A phenylalanine on a helix, ringed by the binder's side chains, marked the binding site on the target, an HTH La-type RNA-binding domain-containing protein from Micromonas. The binder was a 125-residue nanobody. All structures, and every verdict on whether an edit helped, hurt or left binding alone, came from computation rather than experiment.

Target sequence: MRPTLKLCAMCSDCPSRTFDDATKTKLLNQIEFYFSDSNLPRDKFLRETVENDPDGFVDIALLVTFSRVRSLLGSYGRHCDGDLVAAVAGALDTSTLLTVSCDKQRVRRNSILRPRAEVDAEVEQRSLYVSPFPMDVTIDKLREFFSHHVEVLSIRLRRHALSKDFKGSIFIELESSTSCAVLLQNSHALEYEGANLTVMMKSQYLEKKKGTEP

Starting nanobody: QVQLVETGGGLVQAGGSLRLSCAASGRDFSSRIIAWFRQAPGTEREFVALIFGSRVIHYADSVKGRFVISRDNDKNMAYLQMNSLKSEDTAIYYCGALEFVDSGALLRAEGYDYWGQGTQVTVSS

Predicted starting complex, target first:
């Protein structure tokens, strides 16, 4: 007796739900970022989630709880059910970096994650400190600003540990160490809302901070 | 909105056990990430454990193998079974639930918008 192949289940409980192409692209890019070398090595939660699965899969239902994904979903995301998960899985079908499971419920990174020390060393060479920015700045505004200068892969707003208030400075990761060198050379011309920006290597900033005493 | 209430804290000898409970009010408990954090005097809240659905469970390295997180969606309860307690486990334990956050913030207190009032756990030697 031959085993019967199980076909992927499709949710039929809701009207057909499709995303427009812009939403699909934004979802694809965001979820690829989560599994990328720019995020996965330092995201202990997601990395351990991947490692805890024998085949490296992560539930899409989990990913749609992330605030950035919820923001991209907008009104589509008011109902977190199997139809929504399958629709998000459909947005990922074109990815060369990710594989969606047969049941449309889970996703994994295609490539094995390299040792963290190797990845961290490469990221450090393309990381910058930038200040100052207004207290109300958003990642979307920052991404738009930097898009006129350089490809930015990650932006992290620096916050005080206790108050959680924005410190007015950020860490950014660029596509290459060459891009960092170019931005550093041209940093005297960089302004954000009338303030001249200070730009330095993230490692240089951290070393200066370590050597500074109150 | 979500309200969270922790119970089950107390004084216990090293090596003993306690079970903390987190009662949640509000909608969508079953679809939420629920986490336990703890805070010792003079420190920031630190991550202890989280649970999402039936299979996404994470522990801080300091409690792996000793603590077990679980949930009962019918009762809107989350639990933290703490075994083999040590003096360094002494802290106020908080149950947190998230508004949506980036995945990198799930292991940090700043990623959570809703907190209970906390329950004290004191481990004597």
């Amino acid at each position: 007796m031959r085993p019967t192949l199980k076909l992927c289940a499709m949710c039929s409980d809701c009207p057909s739900r499709t995303f427009d192409d812009a939403t699909k692209t934004k979802l694809l890019n965001q979820i690829e970022f989560y599994f990328s070398d720019s995020n996965l090595p330092r995201d202990k939660f997601l990395r351990e989630t991947v490692e805890n699965d024998p085949d490296g899969f992560v539930d899409i239902a989990l990913l749609v709880t992330f605030s950035r994904v919820r923001s991209l979903l907008g009104s589509y995301g008011r109902h977190c059910d199997g139809d929504l998960v399958a629709a998000v899985a459909g947005a990922l079908d074109t990815s060369t970096l990710l594989t969606v499971s047969c049941d449309k419920q889970r996703v994994r990174r295609n490539s094995i994650l390299r040792p963290r020390a190797e990845v961290d060393a490469e990221v450090e060479q393309r990381s910058l400190y930038v200040s100052p920015f207004p207290m109300d700045v958003t990642i979307d505004k920052l991404r738009e600003f930097f898009s006129h200068h350089v490809e930015v892969l990650s932006i992290r707003l620096r916050r005080h540990a206790l108050s959680k208030d924005f410190k007015g400075s950020i860490f950014i990761e660029l596509e290459s160490s060459t891009s960092c060198a170019v931005l550093l050379q041209n940093s005297h011309a960089l302004e954000y809302e009338g303030a001249n920006l200070t730009v330095m290597m993230k490692s240089q900033y951290l070393e200066k901070k370590k050597g500074t005493e109150p | 909105q979500v309200q969270l209430v922790e119970t089950g804290g107390g004084l216990v000898q090293a090596g003993g056990s306690l079970r903390l409970s987190c009662a949640a009010s509000g909608r969508d408990f079953s679809s939420r990430i629920i986490a336990w954090f703890r805070q010792a005097p003079g420190t920031e809240r630190e991550f202890v454990a989280l649970i999402f659905g039936s299979r996404v469970i994470h522990y801080a390295d300091s409690v792996k193998g000793r603590f077990v997180i679980s949930r009962d969606n019918d009762k809107n309860m989350a639990y933290l079974q703490m075994n083999s307690l040590k003096s360094e486990d002494t802290a106020i334990y908080y149950c947190g639930a998230l508004e949506f956050v980036d995945s990198g913030a799930l292991l940090r207190a700043e990623g959570y918008d809703y907190w209970g009032q906390g329950t004290q756990v004191t481990v004597s030697s």

Residues are numbered sequentially along each chain, not by an antibody scheme. That phenylalanine, target Phe45, lay against the binder's Leu50 and His58 in CDR2 and Leu106 and Leu107 in CDR3. Each trial edited the best design so far, initially the starting nanobody.

## Trial 1: Position 33

Ile33 in CDR1, which only grazed target Leu62 and Thr65, was changed to Arg. Predicted binding was reduced, and the edit was dropped. The variant could not be placed reliably on the target; a long, charged side chain may have been unwelcome beside this largely nonpolar patch.

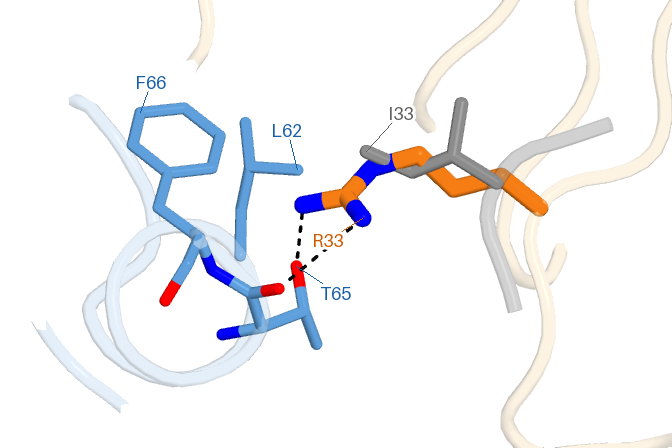
Ile33 to Arg, with the old side chain in gray, the new one in orange, and target Leu62, Thr65 and Phe66 in blue. Here and below, any dashes link polar atoms that lie close in one sampled model; the discussion ignores those that don't recur across predictions.

## Trial 2: Positions 52 and 55

CDR2 received Phe52 to Met and Arg55 to Ile. The ring had rested on target Ala61, Leu62 and Thr65, while the arginine formed a salt bridge with target Asp59 and lay against the like-charged Arg106. The variant was a poorer predicted binder and was discarded. Its placement was uncertain, and losing either the ring or the charge pair could have been responsible.

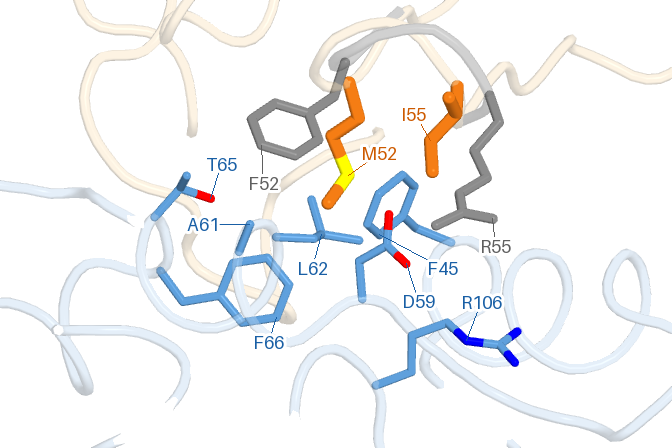
Phe52 to Met and Arg55 to Ile, overlaid on the earlier pose, near target Asp59, Ala61, Leu62, Thr65 and Arg106.

## Trial 3: Positions 59 and 103

Tyr59 to Lys in CDR2 accompanied Ser103 to Met in CDR3. The tyrosine had no lasting target contact, whereas the serine hydrogen-bonded to target Asp43 and touched Phe66. Predicted affinity decreased, so neither edit was kept. No dependable complex emerged. Methionine cannot reproduce serine's hydrogen bond, although the lysine may also have contributed.

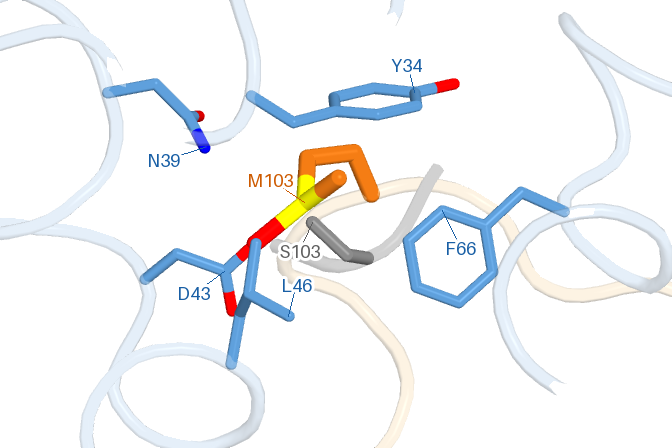
Ser103 to Met beside target Tyr34, Asp43 and Phe66.

## Trial 4: Position 52

Phe52 to Tyr added a hydroxyl to the ring covering target Ala61, Leu62 and Thr65. This was predicted to destabilize the complex, and phenylalanine stayed. The binding geometry was unresolved, but the patch plausibly offered the hydroxyl too little room or no polar partner.

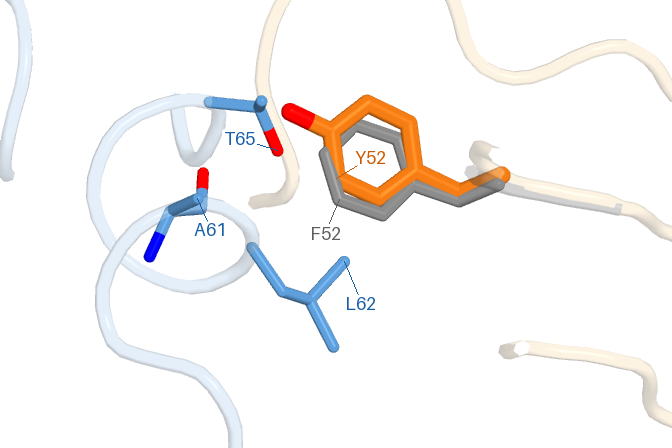
Phe52 to Tyr, overlaid on the earlier pose, with target Ala61, Leu62 and Thr65.

## Trial 5: Positions 58 and 101

His58 to Asn in CDR2 was paired with Val101 to Ser in CDR3. The histidine had touched target Phe45, Glu48 and Thr49, hydrogen-bonding to the latter two, and the valine's backbone had bonded to that of target Ser67. Predicted binding improved, making this the best design so far.

Asn58 retained the contact with target Phe45 and the bond to Glu48, while Ser101 made backbone-to-backbone hydrogen bonds with both target Thr65 and Ser67. Closer backbone pairing may have helped, but neither edit was tested alone.

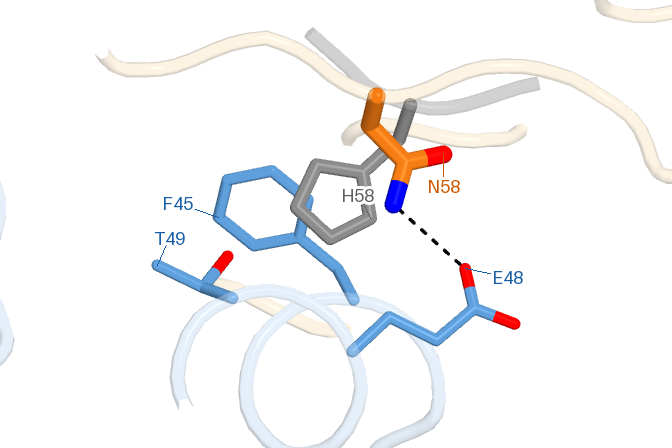
His58 to Asn beside target Phe45, Glu48 and Thr49.

## Trial 6: Position 98

Leu98 to Val shortened a CDR3 residue that made no persistent contact with the target. Predicted affinity increased greatly, and the edit was carried forward. Valine made no steady contact either, so the contacts did not explain the gain. A beta-branched residue here might support the loop's binding conformation.

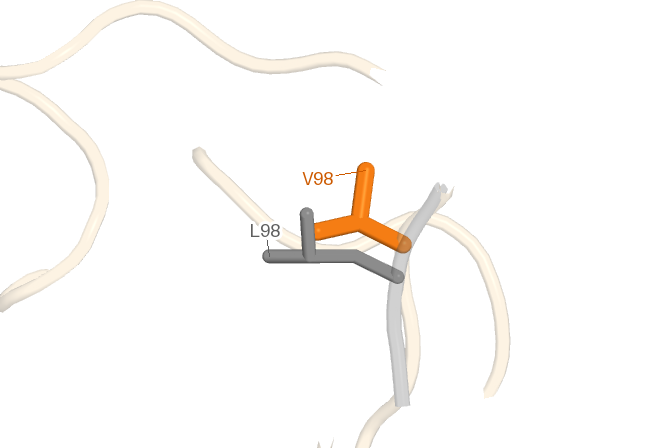
Leu98 to Val, with no target residue near enough to be drawn.

## Trial 7: Positions 52 and 55

Phe52 to Val and Arg55 to Met replaced the ring on target Ala61, Leu62 and Thr65 and the salt-bridge partner of target Asp59. The variant was predicted to bind more weakly and was set aside. Val52 reached only target Leu62, Met55 merely brushed Asp59, and binder Ser101 lost its backbone bond to target Thr65. Both thinner packing and the missing charge may have mattered.

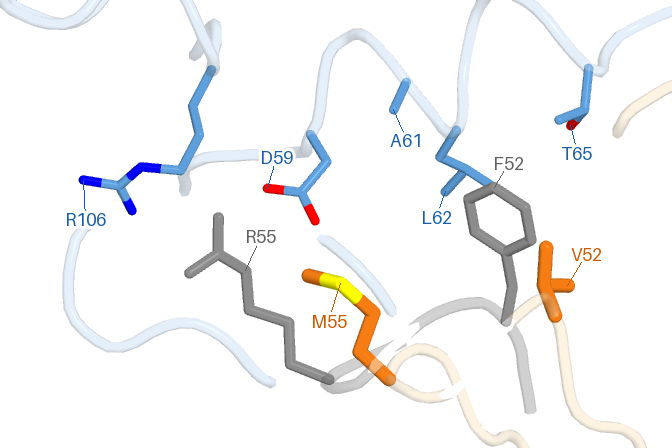
Phe52 to Val and Arg55 to Met with target Asp59, Ala61, Leu62, Thr65 and Arg106.

## Trial 8: Positions 52 and 103

Phe52 to Leu, over target Ala61, Leu62 and Thr65, came with Ser103 to His, at the contact with target Asp43 and Phe66. Predicted binding was sharply reduced, and both were dropped.

Leu52 touched only target Leu62. His103 kept the hydrogen bond to target Asp43 and lay against Tyr34, Phe45 and Phe66. Elsewhere in the binder, Ile33 and Ile57 gained packing contacts while Val56 and Asn58 lost them. The smaller leucine, the bulkier histidine or both may have disturbed the fit.

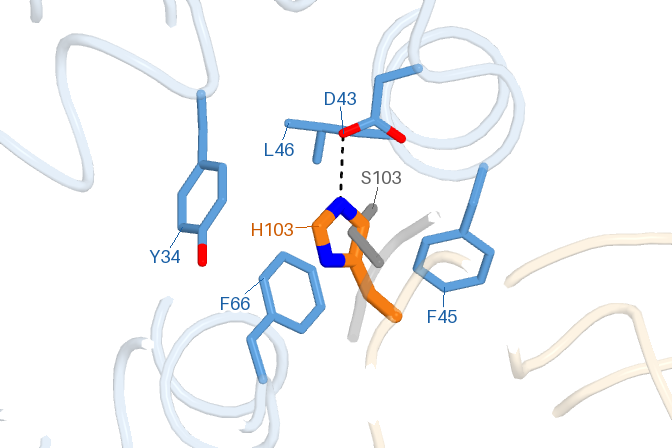
Ser103 to His among target Tyr34, Asp43, Phe45 and Phe66.

## Trial 9: Positions 52 and 100

Phe52 to Trp enlarged the ring on target Ala61, Leu62 and Thr65, and Phe100 to Ile removed a CDR3 ring lying on target Thr65 and Arg70. The result was a poorer predicted binder and was not retained. Trp52 additionally reached target Asp59, Ile100 met target Ser67 and Arg70, and binder Asp102 gained a hydrogen bond to Ser67. Despite the added contacts, tryptophan may have been too large, though its effect was not isolated.

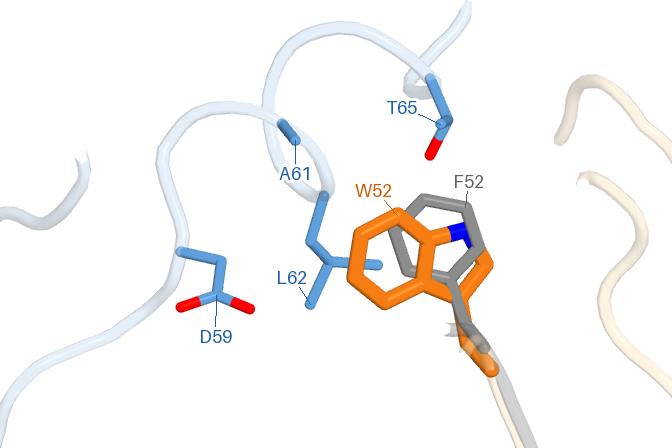
Phe52 to Trp against target Asp59, Ala61, Leu62 and Thr65.

## Trial 10: Positions 50 and 58

Leu50 to Arg and Asn58 to Ile altered CDR2 residues that touched target Phe45, the asparagine also bonding to Glu48. The pair was predicted to destabilize the complex severely and was rejected. No trustworthy pose was found. Placing a charge beside the aromatic ring and removing a hydrogen-bond donor were both plausible costs.

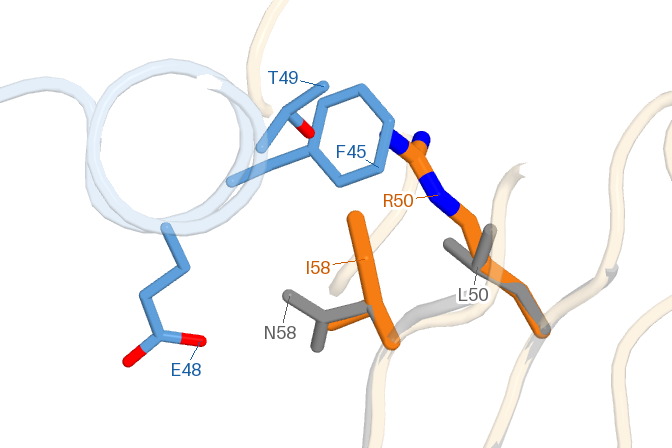
Leu50 to Arg and Asn58 to Ile, overlaid on the earlier pose, with target Phe45, Glu48 and Thr49.

## Trial 11: Position 100

Phe100 to Tyr put a hydroxyl on the ring resting against target Thr65 and Arg70. Predicted binding was essentially unchanged, so the best design so far kept phenylalanine. Tyrosine touched the same residues, suggesting that the hydroxyl was accommodated but added little.

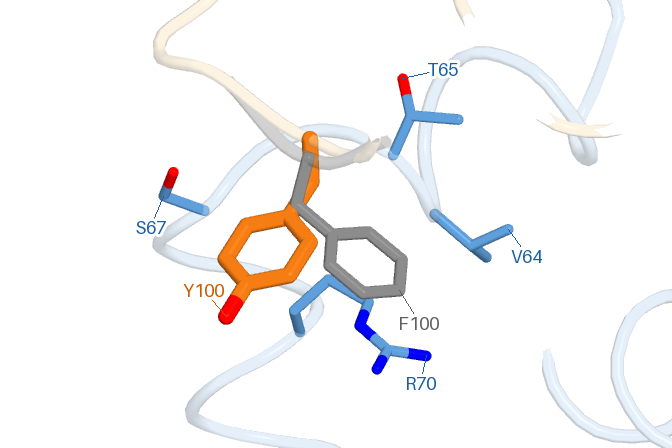
Phe100 to Tyr near target Thr65, Ser67 and Arg70.

## Trial 12: Position 101

Ser101, whose backbone paired with target Thr65 and Ser67, was changed to Phe. Predicted affinity decreased, and serine remained. The backbone bonds survived and the ring added packing against target Leu62, Thr65 and Phe66, so the contacts did not account for the loss. Bulk here may have strained the loop.

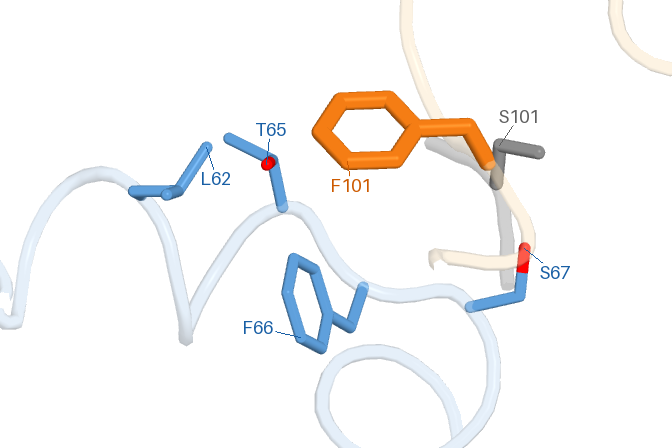
Ser101 to Phe with target Leu62, Thr65, Phe66 and Ser67.

## Trial 13: Position 106

Leu106 to Gly removed a CDR3 side chain that leaned on target Phe45. The variant was predicted to bind far more weakly, and leucine was retained. Its position on the target was uncertain. Glycine probably sacrificed hydrophobic cover for the ring and may also have loosened the loop.

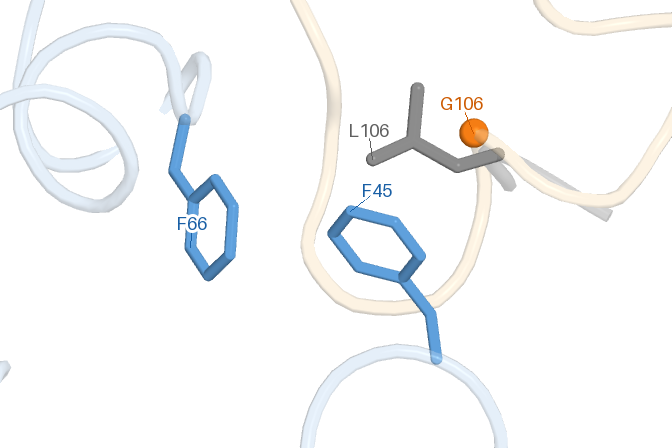
Leu106 to Gly beside target Phe45 and Phe66.

## Trial 14: Positions 100 and 103

Phe100 to Ile was combined with Ser103 to Asn. The ring had lain on target Thr65 and Arg70, and the serine had bonded to target Asp43 and touched Phe66. Together the edits were predicted to stabilize the complex, and both were carried forward.

Ile100 rested on target Ser67 and Arg70, Asn103 preserved the serine's contacts, and binder Ser101 gained hydrogen bonds to the backbone and side chain of target Thr65. The loop may have seated more closely, but the credit could not be divided between the edits.

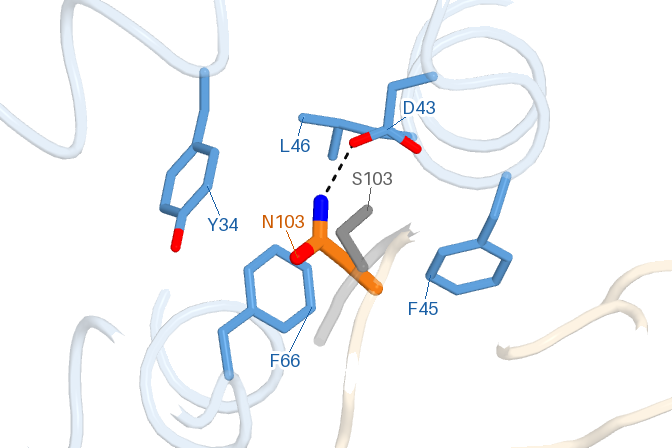
Ser103 to Asn among target Tyr34, Asp43, Phe45 and Phe66.

## Trial 15: Position 52

Phe52 to Leu, this time alone, replaced the ring spanning target Ala61, Leu62 and Thr65. It gave a much poorer predicted binder and was discarded. Leucine reached only target Leu62, and binder Ser101 lost its recently gained bonds to Thr65. New contacts from binder Asp102 to target Ser67 and binder Asn103 to target Tyr34 did not compensate. The flat ring probably both covered the patch and helped position CDR3.

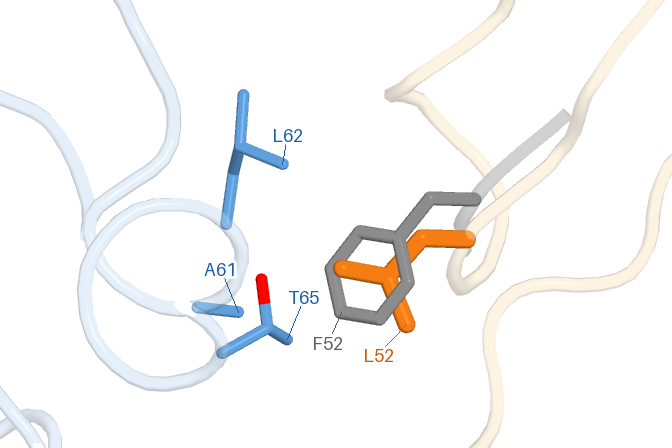
Phe52 to Leu against target Ala61, Leu62 and Thr65.

## Trial 16: Positions 33 and 55

Ile33 to Trp was made with Arg55 to Asn. The isoleucine had skimmed target Leu62 and Thr65, while the arginine was salt-bridged to target Asp59 and lay against Arg106. Predicted affinity decreased steeply, and neither edit was kept.

Trp33 pressed against target Phe45, Leu62 and Thr65 and hydrogen-bonded to Thr65, but Asn55 had no stable contact and the pose shifted. Binder Phe52 lost target Ala61, binder Val56 lost target Asp59, and the backbone of binder Ile57 lost its bond to target Asn52. The large indole may have displaced the nanobody, or the missing salt bridge may have released CDR2.

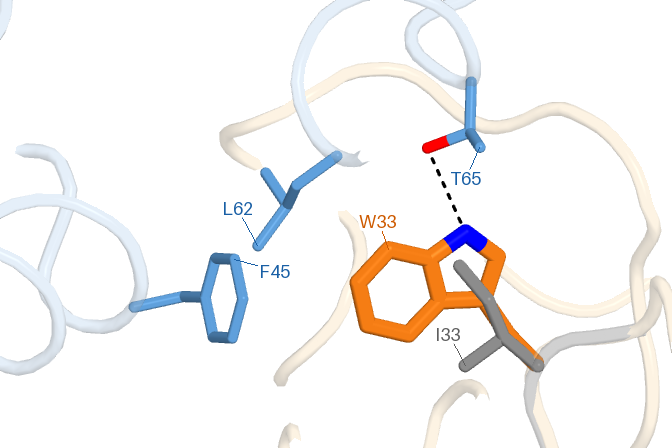
Ile33 to Trp, with the old binder overlaid on the new pose, near target Phe45, Leu62 and Thr65.

## What the predictions favor

The best design overall came from trial 14 and was predicted to bind far more tightly than the start, with a confidently modelled interface. It carried His58 to Asn, Leu98 to Val, Phe100 to Ile, Val101 to Ser and Ser103 to Asn.

Final nanobody: QVQLVETGGGLVQAGGSLRLSCAASGRDFSSRIIAWFRQAPGTEREFVALIFGSRVINYADSVKGRFVISRDNDKNMAYLQMNSLKSEDTAIYYCGAVEISDNGALLRAEGYDYWGQGTQVTVSS

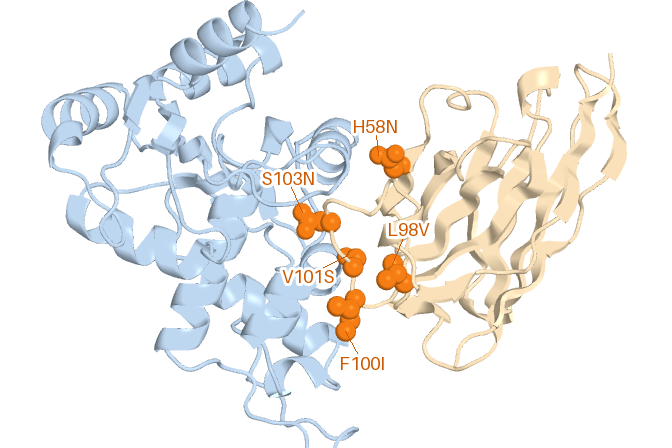
The final complex, with the target in pale blue, the binder in pale orange and side chains differing from the start as orange spheres.

The predictions favor a hydrophobic core, with binder Phe52 across target Ala61, Leu62 and Thr65, and binder Leu50, Leu106 and Leu107 around target Phe45. Single edits support Phe52 and Leu106 directly; Leu50 changed only in a pair, and Leu107 was untested. Away from the contacts, Val is strongly favored over Leu at binder position 98.

Around that core, they favor compact polar binder residues: Asn58 for target Glu48, Ser101 for target Thr65 and Ser67, and Asn103 for target Asp43. Binder Arg55 supplies a positive charge for target Asp59, and position 100 accepts isoleucine or an aromatic ring against target Arg70. Most of these preferences rest on paired edits and are less certain.

The predictions argue against replacing binder Phe52, even with a close relative, removing the Leu106 side chain, or introducing arginine at 33 or phenylalanine at 101. More tentatively, they disfavor charge at binder position 50, bulk at 33 or 103, and loss of the Arg55 salt bridge.